# Reshaping a minibinder on the sheet of a secreted protein

The surface covered by the binder was a stretch of β-sheet on a secreted protein, with an exposed edge strand and a rim of loops and short helical segments. The binder, a 66-residue miniprotein, laid its own third strand along that edge and rested its helix on the sheet's face.

Target sequence: MLIKTTAAWLFTLGLACTTLSACAAQALQPDQVKPQGLSREQAQQVLEVALKHEDYKLGKPGVFIDGDLADENGNPPHPGYFDFSLGYNDPKAGATEYWGLFSVSTTTGDVWEINSCKRLTGPELKQLQGRIMSRTGKSLGDEKVQREGLGCDEEP

Starting binder: ESDIVLAAFTIEVEIGGERKEFPVELIRDEENPEKPPRVKIETEPGKPDSKIFRKIIYFLKYLRRR

The two are predicted to dock like this:
Amino acid sequence: MLIKTTAAWLFTLGLACTTLSACAAQALQPDQVKPQGLSREQAQQVLEVALKHEDYKLGKPGVFIDGDLADENGNPPHPGYFDFSLGYNDPKAGATEYWGLFSVSTTTGDVWEINSCKRLTGPELKQLQGRIMSRTGKSLGDEKVQREGLGCDEEP
Amino acid sequence: ESDIVLAAFTIEVEIGGERKEFPVELIRDEENPEKPPRVKIETEPGKPDSKIFRKIIYFLKYLRRR
């Protein structure tokens, strides 16, 4: 049985060799966001801002974010969004924990945890979303149909 | 840390014609009850299969909407 651990290993190696701390703070300046929206890498950076505000310990050994989520046909499960799972490989046990399933809008940077249907907020996240929407020309109202596709009911 | 097991069950998934069983626990962290329950899936360490776990997580989301 061939397992794709080599691809994950190569991904980890490449990430470990870069100085990302300063780039993360500057990765989403207005001129870096394309009018068509965020890349998956940029959407993950948006997610990390939201997760840090929620006190998720992203630096804890064993914690990972997996952005290669797709439906049975290999398509993004939620049009207009990139999906990410936040997980934790417990070094003391033979188990993996999933801490949440998140969707990030490619045009607004809106962030939802879609198992509990919680919209993530925060002042740094709001500033980043403002920069994204300035470049894409889209608003939260423009994506209402796509947001309904997340399976979270609209608040009354 | 006060973890509460909300549910424990096994999910069978067919992958490439092979049936695989995954013990699953839903765990609430009582110190952070506003966060989603954690989904603990027993697997070999360091070899998570995101397609399987995504199917499980999305299946659990579907059940919550009923």

All structures were computed, and every effect on binding was inferred from those models rather than measured.

## The rim and the paired strand

The first variant combined Lys35Val and Arg64Asn. The binder's Lys35 had hydrogen-bonded to the backbone of target Glu54 and rested on Tyr56, while its Arg64 had bonded to the backbone of target Asn115. The pair scored below the starting design. No reliable binding arrangement emerged, so neither substitution could be singled out.

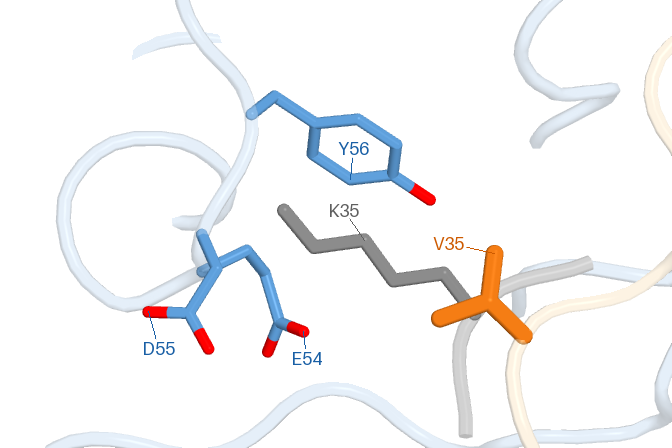
Lys35Val near target Glu54, Asp55 and Tyr56, with the old side chain gray, the new one orange and target residues blue. Dashes in these pictures mark polar contacts in a single prediction; the text follows the consensus of the predictions, so the two can differ.

Lys35Leu changed that same lysine alone, removing the amine that reached target Glu54. It was predicted to be neutral and was not kept. Leucine lay against target Asp55 and Tyr56, and the binder's Glu31 found a salt bridge with target Lys57, which may have offset the lost hydrogen bond.

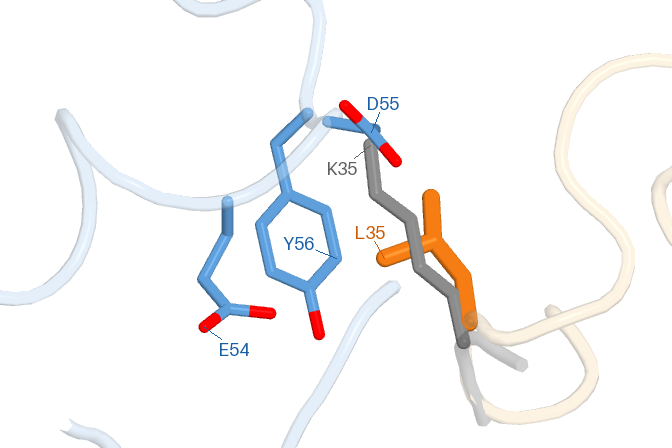
Lys35Leu beside target Glu54, Asp55 and Tyr56.

Arg54Glu reversed a charge on the binder's helix, where arginine had leaned on target Leu69. Computed binding was essentially unchanged, and the starting design stayed. Glutamate still touched Leu69 and added a hydrogen bond to the backbone of target Ala70, suggesting that either charge could fit here.

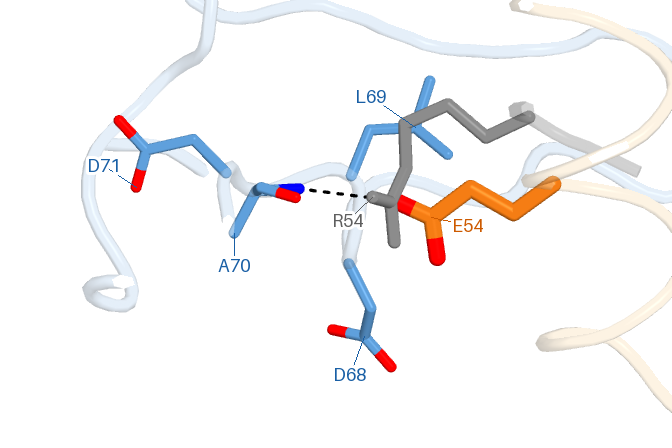
Arg54Glu with target Asp68, Leu69, Ala70 and Asp71.

Glu34Asp came together with Ile41Asn. The binder's Glu34 had only grazed target Lys118, but its Ile41 had paired backbone to backbone with target Thr96 and packed against Tyr98. This variant ranked lower, and the model could not place it with confidence. A polar asparagine would plausibly make a poor cover for that aromatic ring, although the two substitutions were not separated.

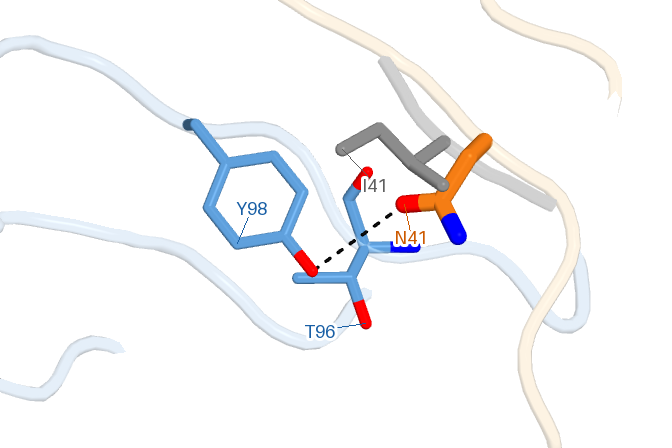
Ile41Asn next to target Thr96 and Tyr98.

## The loop between strand and helix

Asp49Tyr replaced a binder loop residue that had no lasting contact with the target. It was predicted to be beneficial and became the best design so far. Tyrosine made no steady contact either, though the binder's Thr43 gained a hydrogen bond to the backbone of target Gly94. The effect was probably indirect, perhaps through the loop's shape.

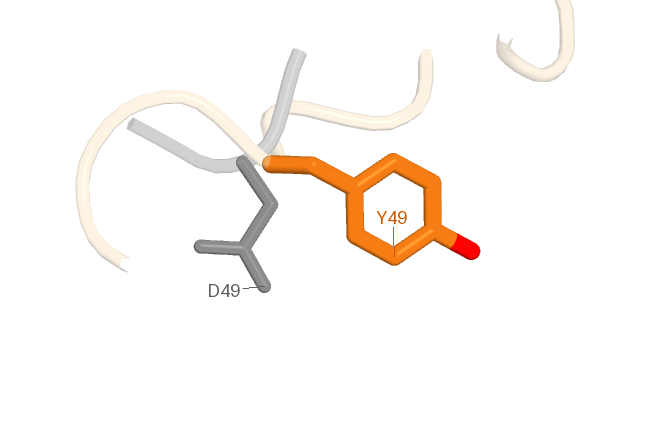
Asp49Tyr, with the old binder laid onto the new pose and no target residue near enough to draw.

On that background, Pro48Asp changed the neighbouring residue, which also stood clear of the target. Computed binding went up, and the substitution was carried forward. Aspartate only brushed target Asn89, but the binder's Phe53 now packed on target Thr96, and its Lys61 on target Leu101. Releasing the proline's backbone constraint may have let the helix settle.

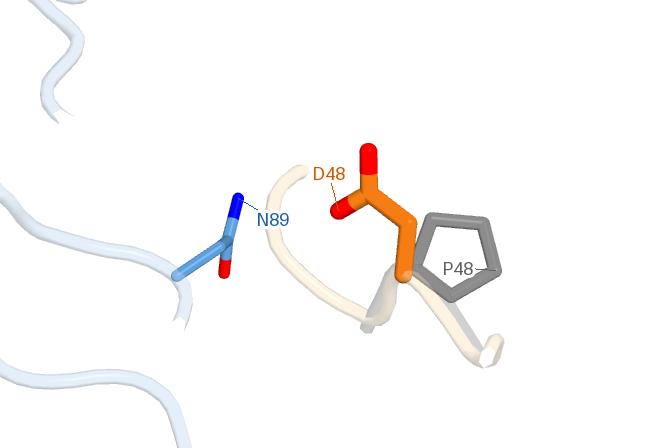
Pro48Asp near target Asn89.

Pro45Leu removed another binder proline, one that sat against target Gly94. The variant scored below the best design so far and was dropped. Leucine scarcely reached target Asn89 and Thr96. The binder's Thr43 traded hydrogen bonds to the backbone of target Gly94 and Ala95 for bonds with Thr96, and its Phe53 lost contact with Thr96. This proline apparently held the end of the strand in position.

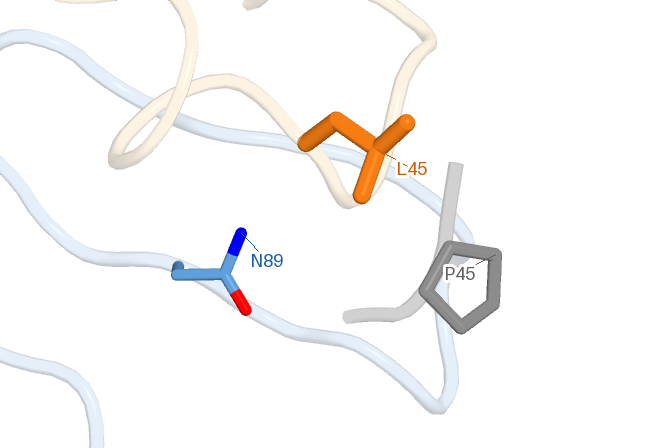
Pro45Leu near target Asn89, with the old binder laid onto the new pose.

The next variant joined Pro45Leu, at the contact with target Gly94, to Lys40Arg, whose lysine had lain across target Ala95 and Glu97. The combination was predicted to weaken binding. Arginine kept those contacts and formed a salt bridge with Glu97, but the binder shifted and its loop rearranged as before. The added ion pair evidently could not make up for this.

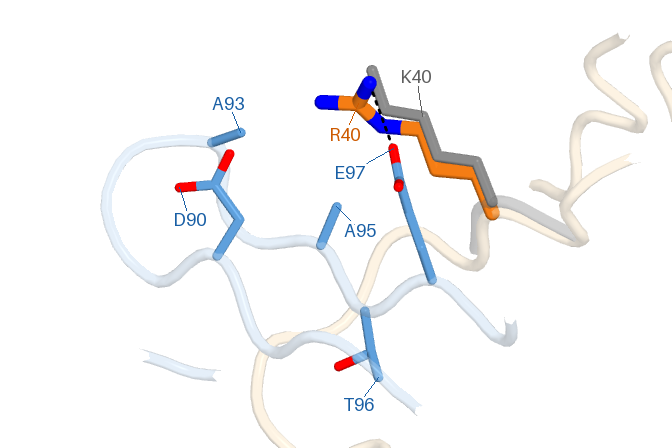
Lys40Arg among target Asp90, Ala93, Ala95, Thr96 and Glu97.

Pro45Leu was also paired with Asn32Arg, changing the proline on target Gly94 and a binder asparagine with no steady partner. This ranked lower than the best design so far. Arginine found no partner either, and the binder's Thr43 again moved over to target Thr96. The recurring rearrangement pointed to Pro45Leu as the likely cause.

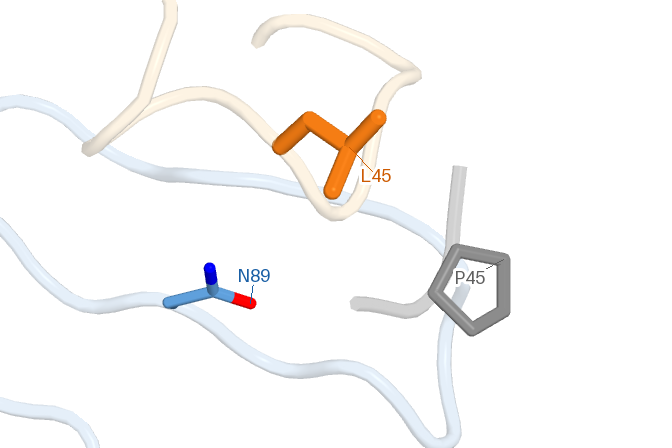
Pro45Leu and target Asn89, with the old binder superimposed on the new pose.

## The helix and the strand beside it

Lys61Arg altered a helix residue that had packed against target Leu101, Ile114 and Asn115. The variant scored level with the best design so far and was not adopted. Arginine stayed on Ile114 and hydrogen-bonded to the backbones of target Ile114 and Leu150. Its guanidinium group suited those carbonyls, but the new bonds may merely have balanced the lost packing.

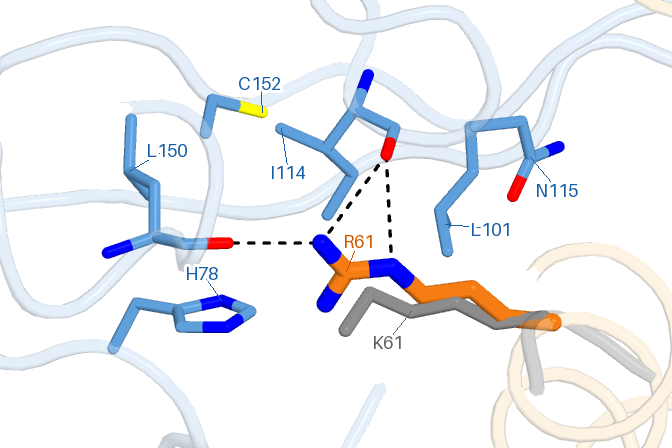
Lys61Arg amid target Leu101, Ile114, Asn115 and Leu150, with the old binder laid onto the new pose.

Lys61Arg was then combined with Thr43Gly. Besides the lysine's packing around target Ile114, this affected a threonine bonded to the backbone of target Gly94 and Ala95. The pair was predicted to strengthen binding, and both substitutions were kept. Arg61 made the same bonds as before, while Gly43 retained only the backbone pairing with Gly94. Since Lys61Arg alone had been neutral, the gain seemed to need glycine, alone or together with arginine. Its flexibility may have eased the turn out of the strand.

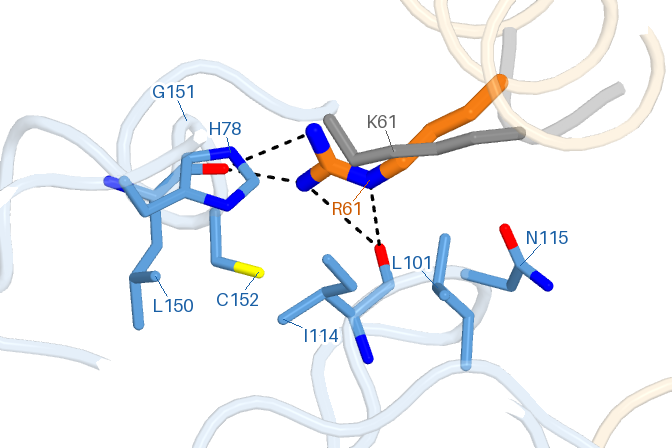
Lys61Arg with target His78, Leu101, Ile114, Asn115 and Leu150.

Arg38Ile and Arg64Leu exchanged two binder arginines for hydrophobic residues. Arg38 had packed on target Glu97 and Trp99 and formed a salt bridge with Glu97, whereas Arg64 by now just skimmed target Asn115. Computed binding went down. Ile38 preserved the packing without the salt bridge, and Leu64 had no stable contact. The missing ion pair was a plausible cause, though it was not tested alone.

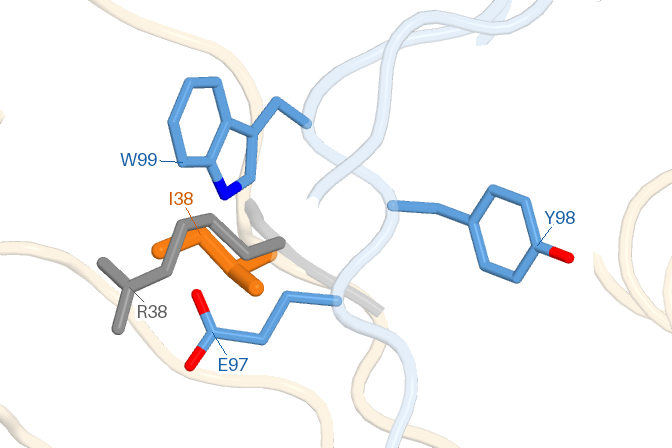
Arg38Ile over target Glu97, Tyr98 and Trp99.

Tyr58Ile replaced a helix tyrosine that nestled among target Leu69, Pro77, Asp83 and Leu101 and hydrogen-bonded to Asp83. It was predicted to be strongly deleterious. Of those contacts, isoleucine kept only Leu69. The short, branched side chain presumably could not fill the space occupied by the ring, and it had no hydroxyl to offer the aspartate.

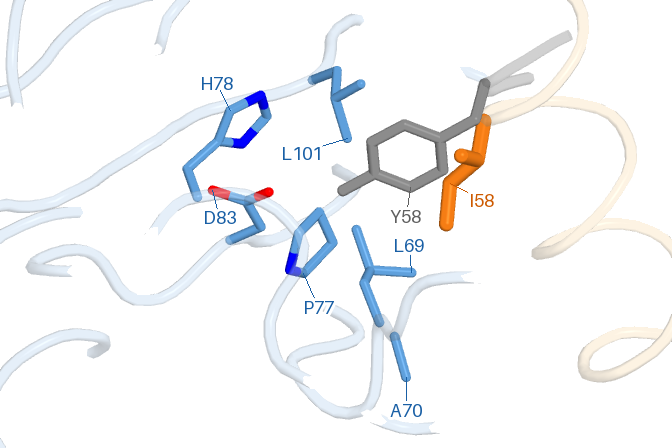
Tyr58Ile surrounded by target Leu69, Pro77, His78, Asp83 and Leu101.

Lys35His was tried with Lys40Arg. The binder's Lys35 still engaged target Glu54 and Tyr56, while its Lys40 now lay only lightly on target Ala95, Thr96 and Glu97. The variant ranked below the best design so far. Histidine preserved the contacts at position 35, and arginine formed a salt bridge with Glu97. However, the binder moved, its Phe53 left target Thr96, and its Arg54 lost a salt bridge with target Asp66. Those losses may have outweighed the local gain, with neither substitution clearly responsible.

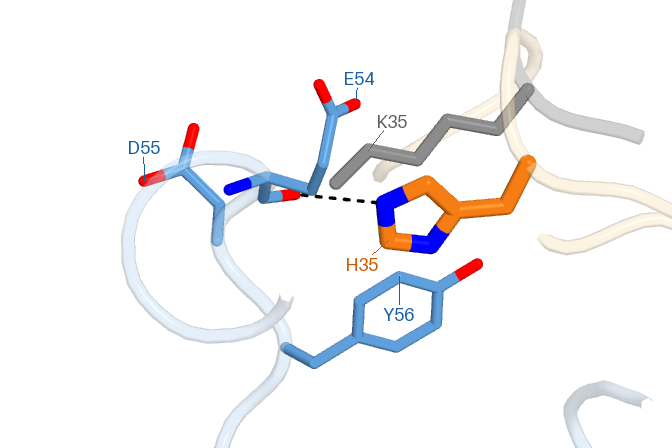
Lys35His beside target Glu54, Asp55 and Tyr56, with the old binder overlaid on the new pose.

Arg61Leu put a hydrophobic side chain where arginine had bonded to the backbones of target Ile114 and Leu150. It scored far below the best design so far. Leucine touched target Leu101 instead, the binder shifted, and its Ile41 and Phe53 lost their packing on the sheet. A long, positively charged residue here probably helped seat the whole interface.

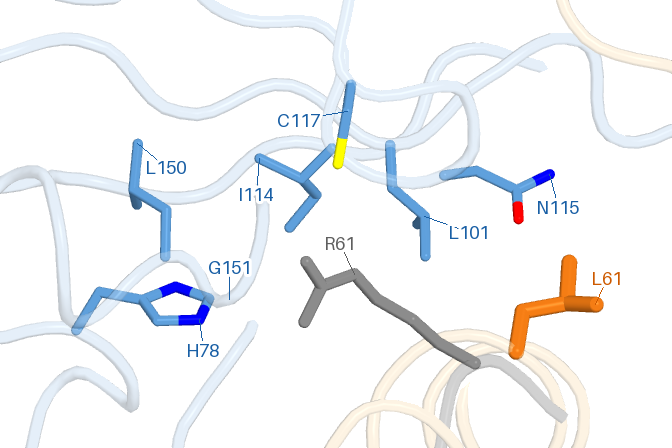
Arg61Leu near target Leu101, Ile114, Asn115 and Leu150.

Glu44Asp accompanied Arg61Glu, changing a binder glutamate that hardly met target Gly94 and the arginine bonded to target Ile114 and Leu150. Computed binding went down sharply. Asp44 grazed target Thr96, Glu61 bonded to target His78, and in the displaced binder Arg54 lost target Asp66, Asp68 and Leu69. A carboxylate cannot donate hydrogen bonds to carbonyls, so Arg61Glu was the likelier cause, consistent with the leucine result.

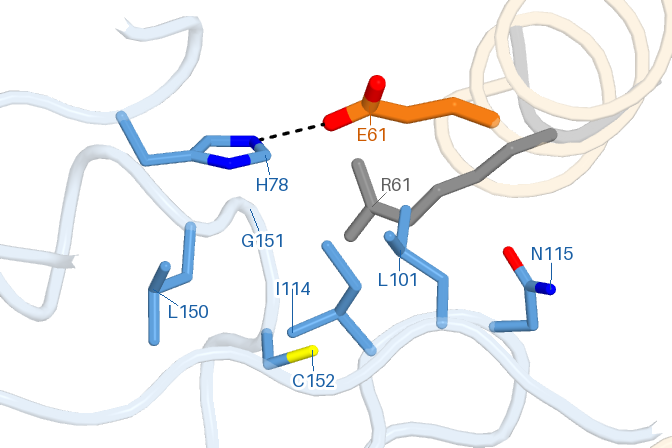
Arg61Glu among target His78, Leu101, Ile114 and Leu150.

## The assembled interface

The best design overall carried Thr43Gly, Pro48Asp, Asp49Tyr and Lys61Arg. It ranked far above the starting design, with a confidently predicted interface.

Final binder: ESDIVLAAFTIEVEIGGERKEFPVELIRDEENPEKPPRVKIEGEPGKDYSKIFRKIIYFLRYLRRR

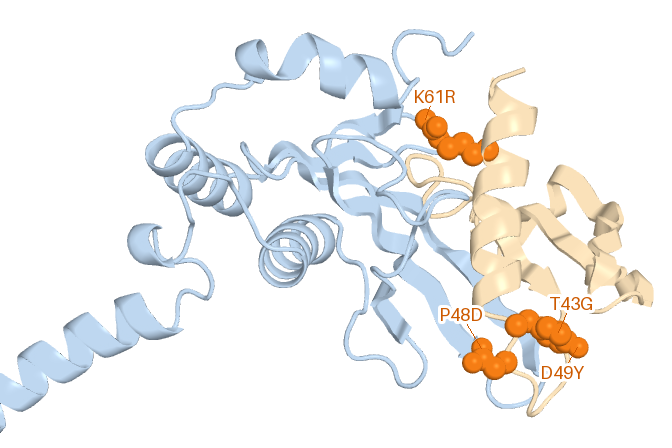
The whole final complex, with the target pale blue, the binder pale orange and side chains that differ from the start as orange spheres.

## What this target wants from a binder

The predictions favored a strand paired through the backbones of binder Val39, Ile41 and Gly43 with target Tyr98, Thr96 and Gly94. Hydrophobic side chains at binder positions 41, 53 and 57 covered target Tyr98, and the binder's Arg38 paired with target Glu97.

On the helix, the clearest preferences were tyrosine at 58, filling the site around target Pro77 and Asp83, and arginine or lysine at 61, near target Ile114 and Leu150. Positions 35 and 54 were more forgiving, tolerating leucine and glutamate respectively. In the connecting loop, the models favored Gly43, Pro45, Asp48 and Tyr49, probably more for shape than for direct contact.

The substitutions to avoid, on these predictions, were leucine at 45, a short aliphatic residue at 58, and a hydrophobic or acidic residue at 61.